A binder at this site had to satisfy two kinds of chemistry at once: exposed tryptophan and aliphatic side chains that called for nonpolar cover, and acidic groups and backbone atoms that needed hydrogen-bonding partners. The target was a serine/threonine protein kinase from Archangiaceae, possibly a single domain of it, and the binder was a 119-residue nanobody. All structures and binding effects were computed, and none was measured experimentally.

Target sequence: MVLSVLVSLLVVTAPSGDGWNTYANSRYGYSVAVPAGLQGQGESGNGDGQEFQDSTGKAVLKVWASPVVELDGTPESKTDLAWNRKAAVERWRKQKVRITYQPKGKGWWVLSGEDSQGRVLYLKQLEKEGVVYGFEWSHPKGAKAWQDATARIARDFKLP

Starting nanobody: QVQLVESGGGLVQAGGSLRLSCAASGSISSKNITGWYRQAPGKQRELVATIDSESTTRYADSVKGRFTISRDNAKNTVYLQMNSLKPEDTAVYYCRHVQFGVFSPALYWGQGTQVTVSS

Structure prediction before any mutation:
């Protein structure tokens, strides 16, 4: 007899140990640790990535990848790591995010900042084999729920 | 999500004209860049023309003065007017739409439309 599945709508994301989850992106092969209590908002239609939010909408993890291409046939339009950093700095300027930390190395960079609403932001991007991968993590400054989350997300962001 | 519908290809005599259309539907961002590319048999795909959301255009040298790219924002459509066509313009023409989200560009390609220029 086939088992009747009457699983109710009580599908709750139960914590497994500390309640964190992993998002693995099948198109680009990266994975990222997702803090406990964040819910996915749906993978993008082209499969590049996803946004995750907590129940308040104030803790947000965005993760994605994009190919390096020339937009208009000129070398300066190549969407490499440097191009993406310039775009991120401009976006943060428009959002009134003050940059507090901006290290870079071979094939990667980070921007950390604070916005005017008391949130901290951490944005990392890496380039590997013609693809730029990135995540942006933001949450209210000083919130104990998110203590140490940035370090774990950055440590566990894995490229193929 | 963005879908592209290309049209306007076909067979035309040398010296003639064709107008290609690339109609974009779905969630179209206001900041974008659209280009026409072409690929002849045995050749690499090459850029023909681009137009961005501020109507800034660029053209390959081989088509300057003969081709004009334009856009109709109300219809989310980009056009390639091809005049003074030559047999060397024979190729499959592809529309590429790139739009700018918060974190990365999103790229979409059309299926291509054949342009054949007979002498």
């Amino acid at each position: 007899m086939v088992l009747s599945v009457l699983v109710s709508l009580l599908v709750v994301t139960a914590p497994s140990g500390d309640g964190w989850n992993t998002y693995a992106n099948s198109r680009y092969g990266y994975s990222v640790a997702v803090p406990a209590g964040l819910q996915g908002q749906g993978e993008s239609g082209n499969g590049d990535g996803q946004e995750f939010q907590d129940s308040t909408g104030k803790a947000v993890l965005k993760v994605w990848a994009s190919p390096v291409v020339e937009l208009d046939g000129t070398p300066e339009s190549k969407t490499d790591l440097a191009w993406n950093r310039k775009a991120a700095v401009e976006r943060w300027r428009k959002q009134k995010v003050r940059i507090t930390y901006q290290p870079k190395g071979k094939g990667w960079w980070v921007l950390s900042g604070e916005d005017s609403q008391g949130r901290v932001l951490y944005l990392k991007q890496l380039e590997k084999e013609g693809v730029v991968y990135g995540f942006e993590w933001s949450h209210p400054k000083g919130a104990k729920a998110w203590q140490d989350a940035t370090a774990r997300i950055a440590r566990d962001f894995k490229l193929p | 999500q963005v879908q592209l519908v290309e049209s306007g290809g076909g067979l035309v005599q040398a010296g003639g004209s064709l107008r290609l259309s690339c109609a974009a539907s779905g969630s179209i961002s206001s900041k974008n860049i659209t280009g026409w590319y072409r690929q002849a048999p045995g050749k690499q795909r090459e850029l023909v023309a681009t137009i961005d959301s501020e109507s800034t255009t660029r053209y390959a040298d081989s088509v300057k003065g003969r081709f004009t790219i334009s856009r109709d924002n109300a219809k989310n459509t980009v056009y390639l007017q091809m005049n003074s066509l030559k047999p060397e313009d024979t190729a499959v023409y592809y529309c590429r739409h790139v739009q700018f989200g918060v974190f990365s560009p999103a790229l979409y390609w059309g299926q291509g439309t054949q342009v054949t220029v007979s002498s």

Numbering ran sequentially along each chain, without an antibody scheme. Initially, the nanobody's Ile33 (CDR1), Thr50 and Arg58 (CDR2) gathered around target Asp72, while CDR3 reached from the neighbouring loop residues to Trp64 on a strand and Trp83 on a helix. Each round mutated the incumbent, the best design so far. Below, mutated residues belong to the nanobody and their contact partners to the target.

## Round 1

F103I/Y108L altered two CDR3 aromatics: Phe103 lay against Trp64, and Tyr108 grazed Asn46. The variant came out far behind in the prediction. It could not be placed reliably, so its contacts were unknown, but isoleucine may have been a poor substitute for a flat ring beside tryptophan.

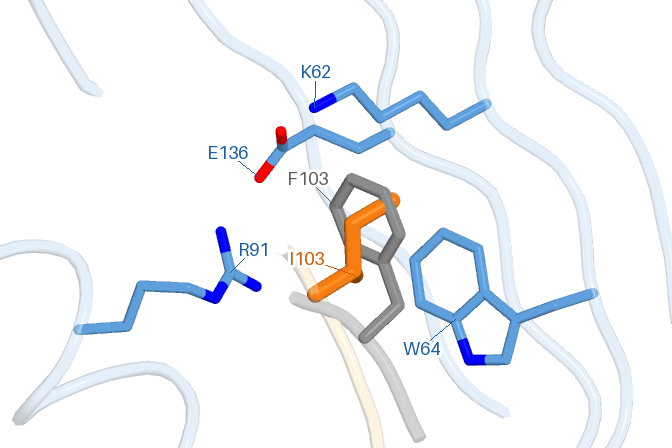
F103I near Lys62, Trp64, Arg91 and Glu136, with the old side chain gray, the new one orange and target residues blue. In every panel, a dashed line is a polar contact in that particular model; the text goes by what most predictions agree on, which may be fewer bonds.

## Round 2

F103D/P105Q replaced the same phenylalanine along with CDR3 Pro105, which touched Ser66 and Thr79 and hydrogen-bonded to Ser66 through its backbone. The modelled interaction got much weaker. No dependable binding geometry emerged; a carboxylate would plausibly have been ill suited to covering Trp64.

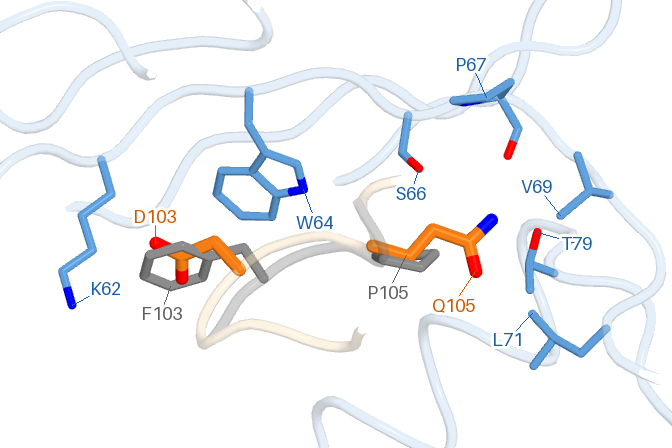
F103D/P105Q overlaid on the earlier design's pose, near Trp64, Ser66 and Thr79.

## Round 3

In T50D/V102L, the outgoing threonine had rested against Asp72, and the CDR3 valine had brushed Lys62. This design was predicted to bind far more weakly. Its position on the target was uncertain, although repulsion between the new aspartate and Asp72 was one possible cause.

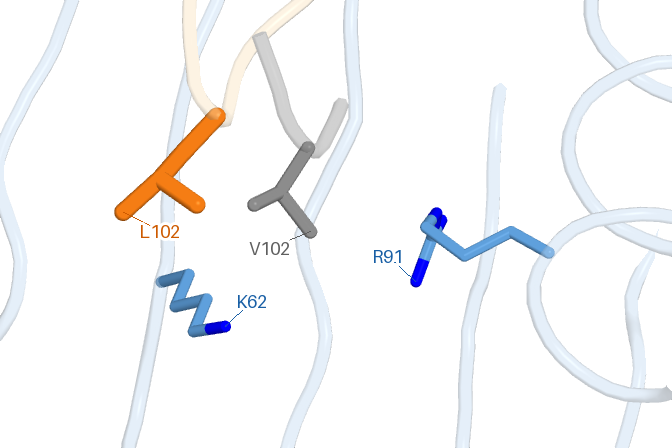
V102L with target Lys62 and Arg91.

## Round 4

R96K/L107R changed CDR3 Arg96, which hydrogen-bonded to the backbone of Glu70 and Leu71, and Leu107, which covered Pro67 and Val69. The pair fell far behind in the prediction and yielded no trustworthy complex. Lysine kept the charge but perhaps lacked arginine's ability to bridge neighbouring backbone groups, while position 107 brought charge to a nonpolar patch.

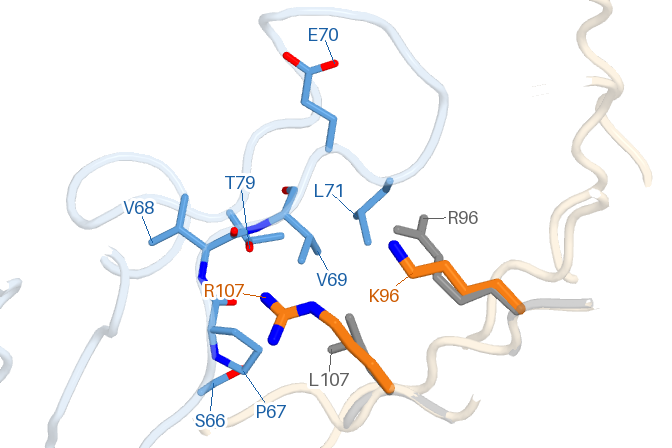
R96K/L107R overlaid on the earlier pose, near Pro67, Val69, Glu70 and Leu71.

## Round 5

R96I/L107K revisited the backbone-bonding arginine and the leucine over Pro67 and Val69. Predicted binding was much weaker, with the docking unresolved. An isoleucine side chain cannot donate hydrogen bonds, and lysine probably suited the nonpolar patch poorly.

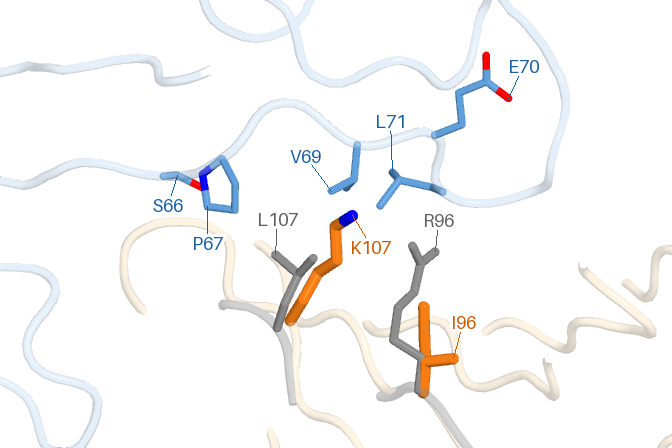
R96I/L107K overlaid on the earlier pose, near Pro67, Val69, Glu70 and Leu71.

## Round 6

R96K/Y108R exchanged the arginine at the Glu70–Leu71 backbone and the tyrosine at the edge of Asn46. The modelled interaction weakened sharply, and no reliable arrangement was found. This time Leu107 was intact, which added to the suspicion that Arg96 mattered, though Tyr108 could also have contributed.

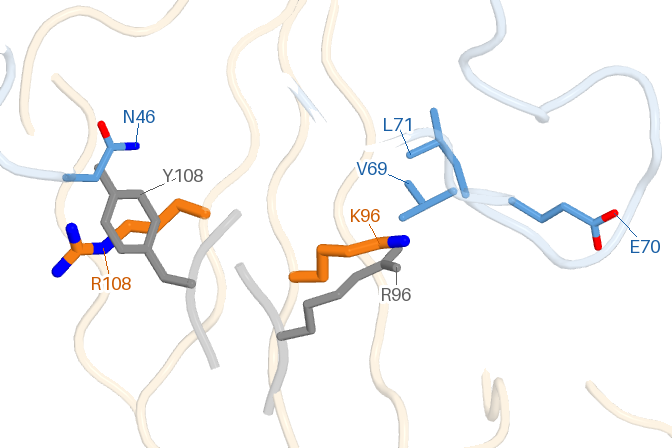
R96K/Y108R with target Asn46, Val69, Glu70 and Leu71.

## Round 7

F103L/L107F swapped the residue types facing Trp64 and the Pro67–Val69 patch. The design came out far behind in the prediction. Leu103 still met Trp64, but Phe107 reached only Val69, and Pro105 lost Thr79. Shape seemed to matter at these positions as well as hydrophobicity.

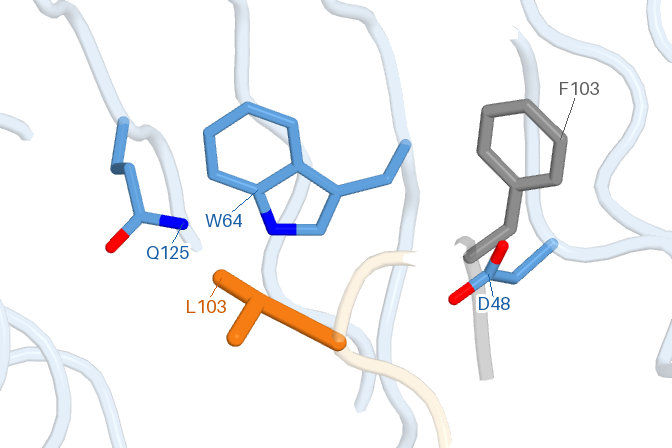
F103L near Asp48, Trp64 and Gln125, with the old binder overlaid on the new pose.

## Round 8

V102T/F103Y added hydroxyl groups where valine had skimmed Lys62 and phenylalanine had met Trp64. Predicted binding was essentially unchanged, and the incumbent stayed. Tyr103 contacted Lys62 and Trp64, with a backbone hydrogen bond to the latter, while Thr102 lightly touched Lys62 and Arg91. Pro105 gained Trp83, and Arg58 traded its Asp72 salt bridge for a hydrogen bond to that residue's backbone. Retaining a ring at 103 may have made the change tolerable.

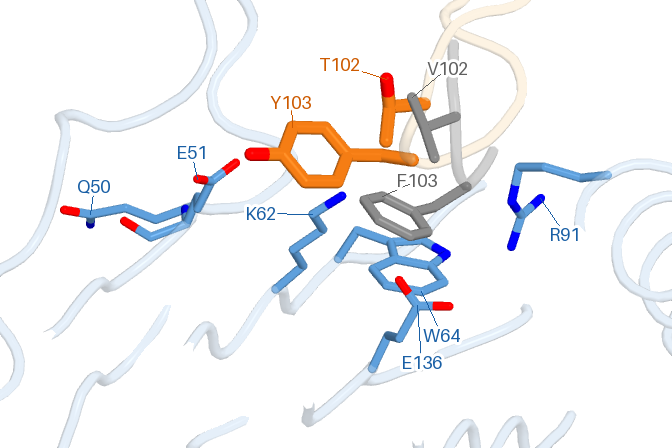
V102T/F103Y with target Lys62, Trp64, Arg91 and Glu136.

## Round 9

R58N/F100I replaced an arginine that touched Thr74 and salt-bridged Asp72, and a CDR3 phenylalanine lying against Leu71 and Trp83. The variant drew level in the prediction and was not adopted. Asn58 made only glancing contact, Ile100 kept both nonpolar partners, and Pro105 gained Trp83. In this combination the salt bridge appeared dispensable.

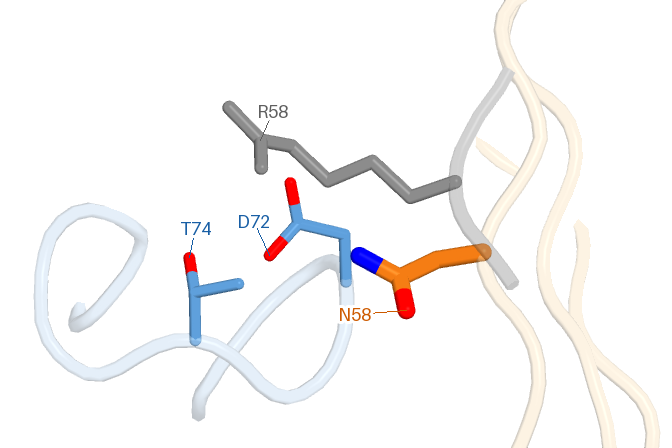
R58N with target Asp72 and Thr74.

## Round 10

S104A/L107K took the hydroxyl from CDR3 Ser104, which grazed Trp64 and Ser66, and put a charge in place of the leucine on Pro67 and Val69. The result was predicted to bind far more weakly. Its placement was unreliable, as with the earlier charged residues at 107, though the alanine's share was unknown.

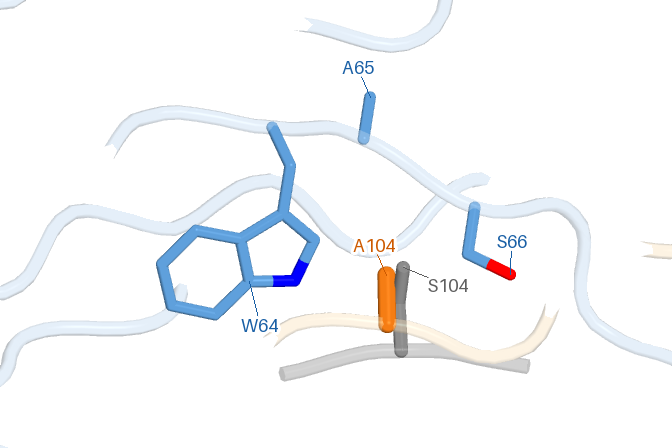
S104A overlaid on the earlier pose, near Trp64, Ala65 and Ser66.

## Round 11

F100Y/L107I made conservative substitutions in the side chains covering Leu71 and Trp83, and Pro67 and Val69, respectively. The modelled interaction got much weaker. Both new residues kept their predecessors' partners, and only the contact of Pro105 with Thr79 disappeared, which hardly explained so large a decline.

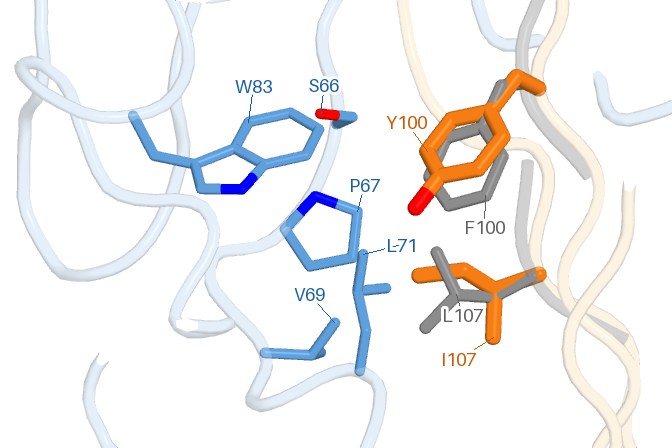
F100Y/L107I with target Pro67, Val69, Leu71 and Trp83.

## Round 12

R58N/S104T combined removal of the arginine on Asp72 and Thr74 with an added methyl group on the serine beside Trp64 and Ser66. It finished far behind in the prediction. Both new side chains touched those partners only faintly. The salt bridge was gone, but that had been tolerated in round 9, so the contacts left the result unexplained.

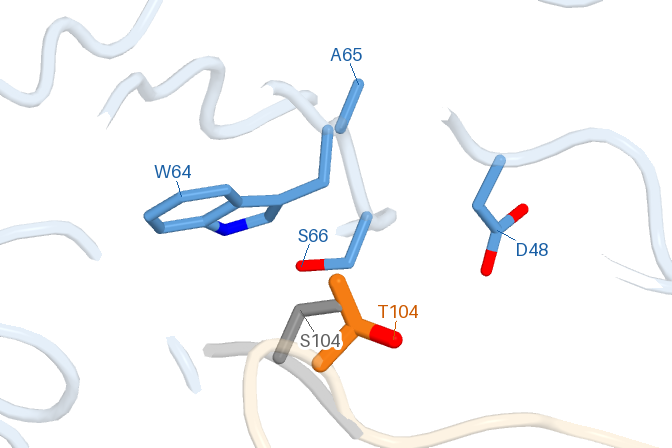
S104T with target Asp48, Trp64, Ala65 and Ser66.

## Round 13

T50K/S104T altered the threonine against Asp72 and the serine bordering Trp64 and Ser66. Predicted binding dropped steeply, and the complex could not be modelled with confidence. Since variants with either charge at 50 had fared badly, limited room there seemed a possible explanation.

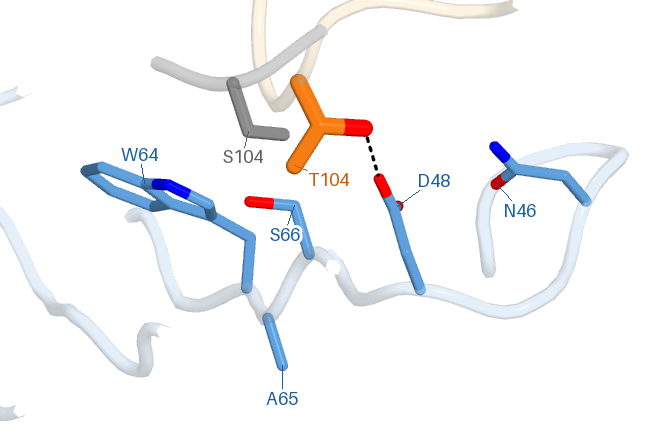
S104T with target Asn46, Asp48, Trp64 and Ser66.

## Round 14

I33K/S104F replaced the isoleucine touching Leu71 and Asp72 and the serine skimming Trp64 and Ser66. The design was predicted to bind more weakly. Yet Lys33 kept Leu71 and formed a salt bridge with Asp72, Pro105 gained Trp83, and Phe104 spread across Trp64, Ala65, Ser66, Asn84, Gln125, Val132 and Tyr133. The cost of burying a charge or accommodating the ring may have outweighed these additions.

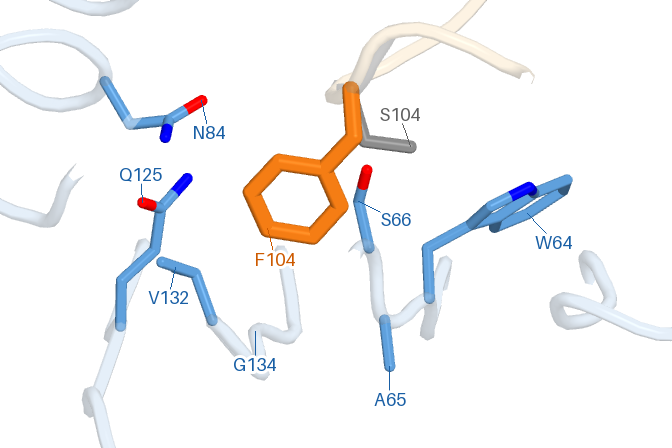
S104F with target Trp64, Ser66, Asn84, Gln125 and Val132.

## Round 15

R58L/V102T changed the arginine on Asp72 and Thr74 and the valine near Lys62. The modelled interaction got weaker. Leu58 retained only Thr74, and Thr102 had no persistent partner. The nanobody's Leu47 met Gly73 and Thr50 hydrogen-bonded to the Asp72 backbone, but Pro105 lost Thr79 and Leu107 lost Pro67, suggesting a shift at CDR3's expense.

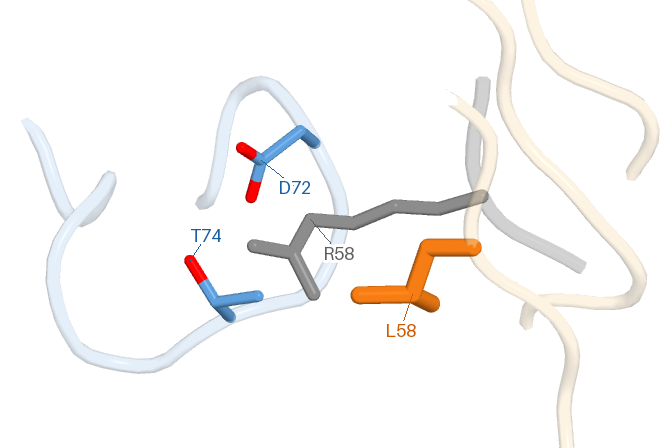
R58L with target Asp72 and Thr74.

## Round 16

R58H/L107I substituted the salt-bridging arginine and the leucine over Pro67 and Val69. This variant came out behind in the prediction. His58 touched Asp72 without a salt bridge and no longer reached Thr74, while Ile107 kept both partners. Either histidine's shorter reach or isoleucine's different branching might have been responsible.

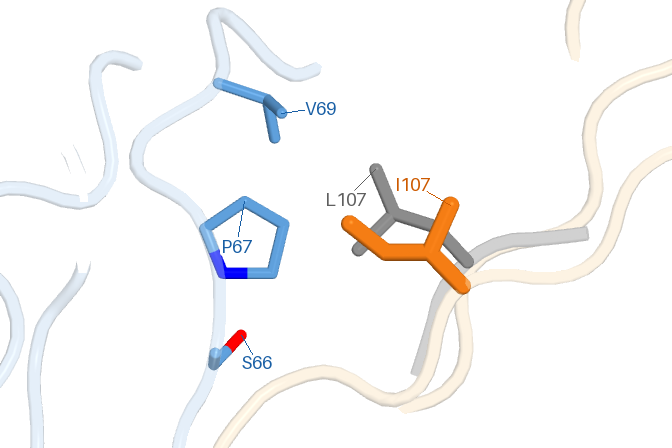
L107I with target Ser66, Pro67 and Val69.

## Round 17

S104T/P105V changed the serine that brushed Trp64 and Ser66 and the proline that contacted Ser66 and Thr79. The design was predicted to bind more tightly and became the incumbent. Thr104 now sat against Asp48, Trp64 and Ser66 and hydrogen-bonded to Asp48. Val105 preserved the backbone bond to Ser66 and moved its side-chain contact to Pro67, which Leu107 relinquished. Because S104T had appeared in much weaker predictions in rounds 12 and 13, removing the proline ring may have let the threonine settle into place.

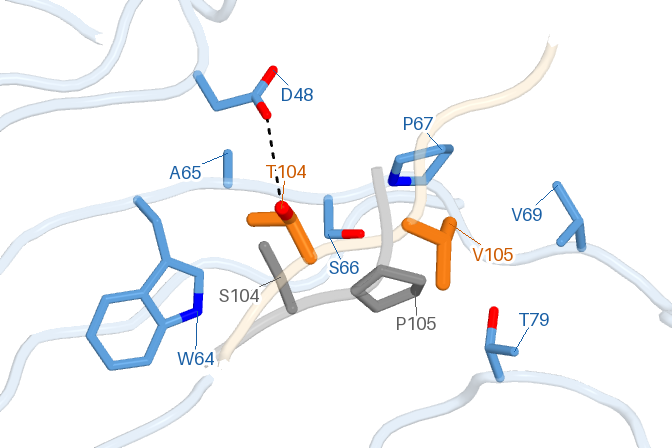
S104T/P105V with target Asp48, Trp64, Ser66, Pro67 and Thr79.

## Round 18

V102T/A106H was made on the new incumbent, where Val102 lay against Arg91 and hydrogen-bonded to it through the backbone, and CDR3 Ala106 grazed Asn46. The modelled interaction got stronger, and both mutations were kept. Thr102 maintained the Arg91 contacts, and His106 hydrogen-bonded to Asn46 and Asp48. Val105 shifted from Pro67 to Thr79, and Ile33 lost Asp72. An imidazole pairing with the polar loop was the likelier source of the gain, although it was never tested alone.

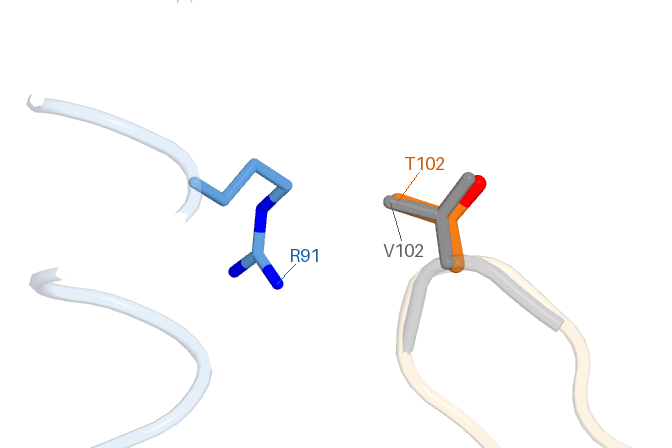
V102T with target Arg91.

## Final design and site preferences

The best design overall carried V102T/S104T/P105V/A106H. It came out far ahead of the starting nanobody in the prediction, with a confidently modelled interface.

Final nanobody: QVQLVESGGGLVQAGGSLRLSCAASGSISSKNITGWYRQAPGKQRELVATIDSESTTRYADSVKGRFTISRDNAKNTVYLQMNSLKPEDTAVYYCRHVQFGTFTVHLYWGQGTQVTVSS

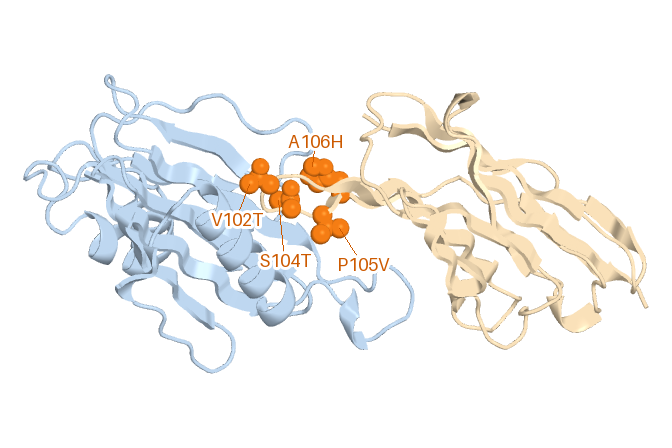
The final complex, with the target pale blue, the binder pale orange and side chains differing from the start as orange spheres.

Because mutations came in pairs, the preferences at single positions remained inferences. The predictions favored a CDR3 with arginine at 96 for the target's Glu70–Leu71 backbone, a nonpolar residue at 100 for Leu71 and Trp83, an aromatic ring at 103 for Trp64, and leucine at 107 for Val69. Between them, they favored threonine with valine at 104 and 105, preserving the backbone bond to Ser66, and histidine at 106 for Asn46 and Asp48. Valine or threonine at 102 could engage Arg91. Outside CDR3, Ile33, Thr50 and Arg58 covered the target loop from Leu71 to Thr74, with no apparent need for a salt bridge.

The changes to avoid, on the same computed evidence, were replacement of Arg96 or Leu107, loss of the ring at 103, and charge at 50. Extra contacts from a bulky residue at 104 did not ensure tighter predicted binding either.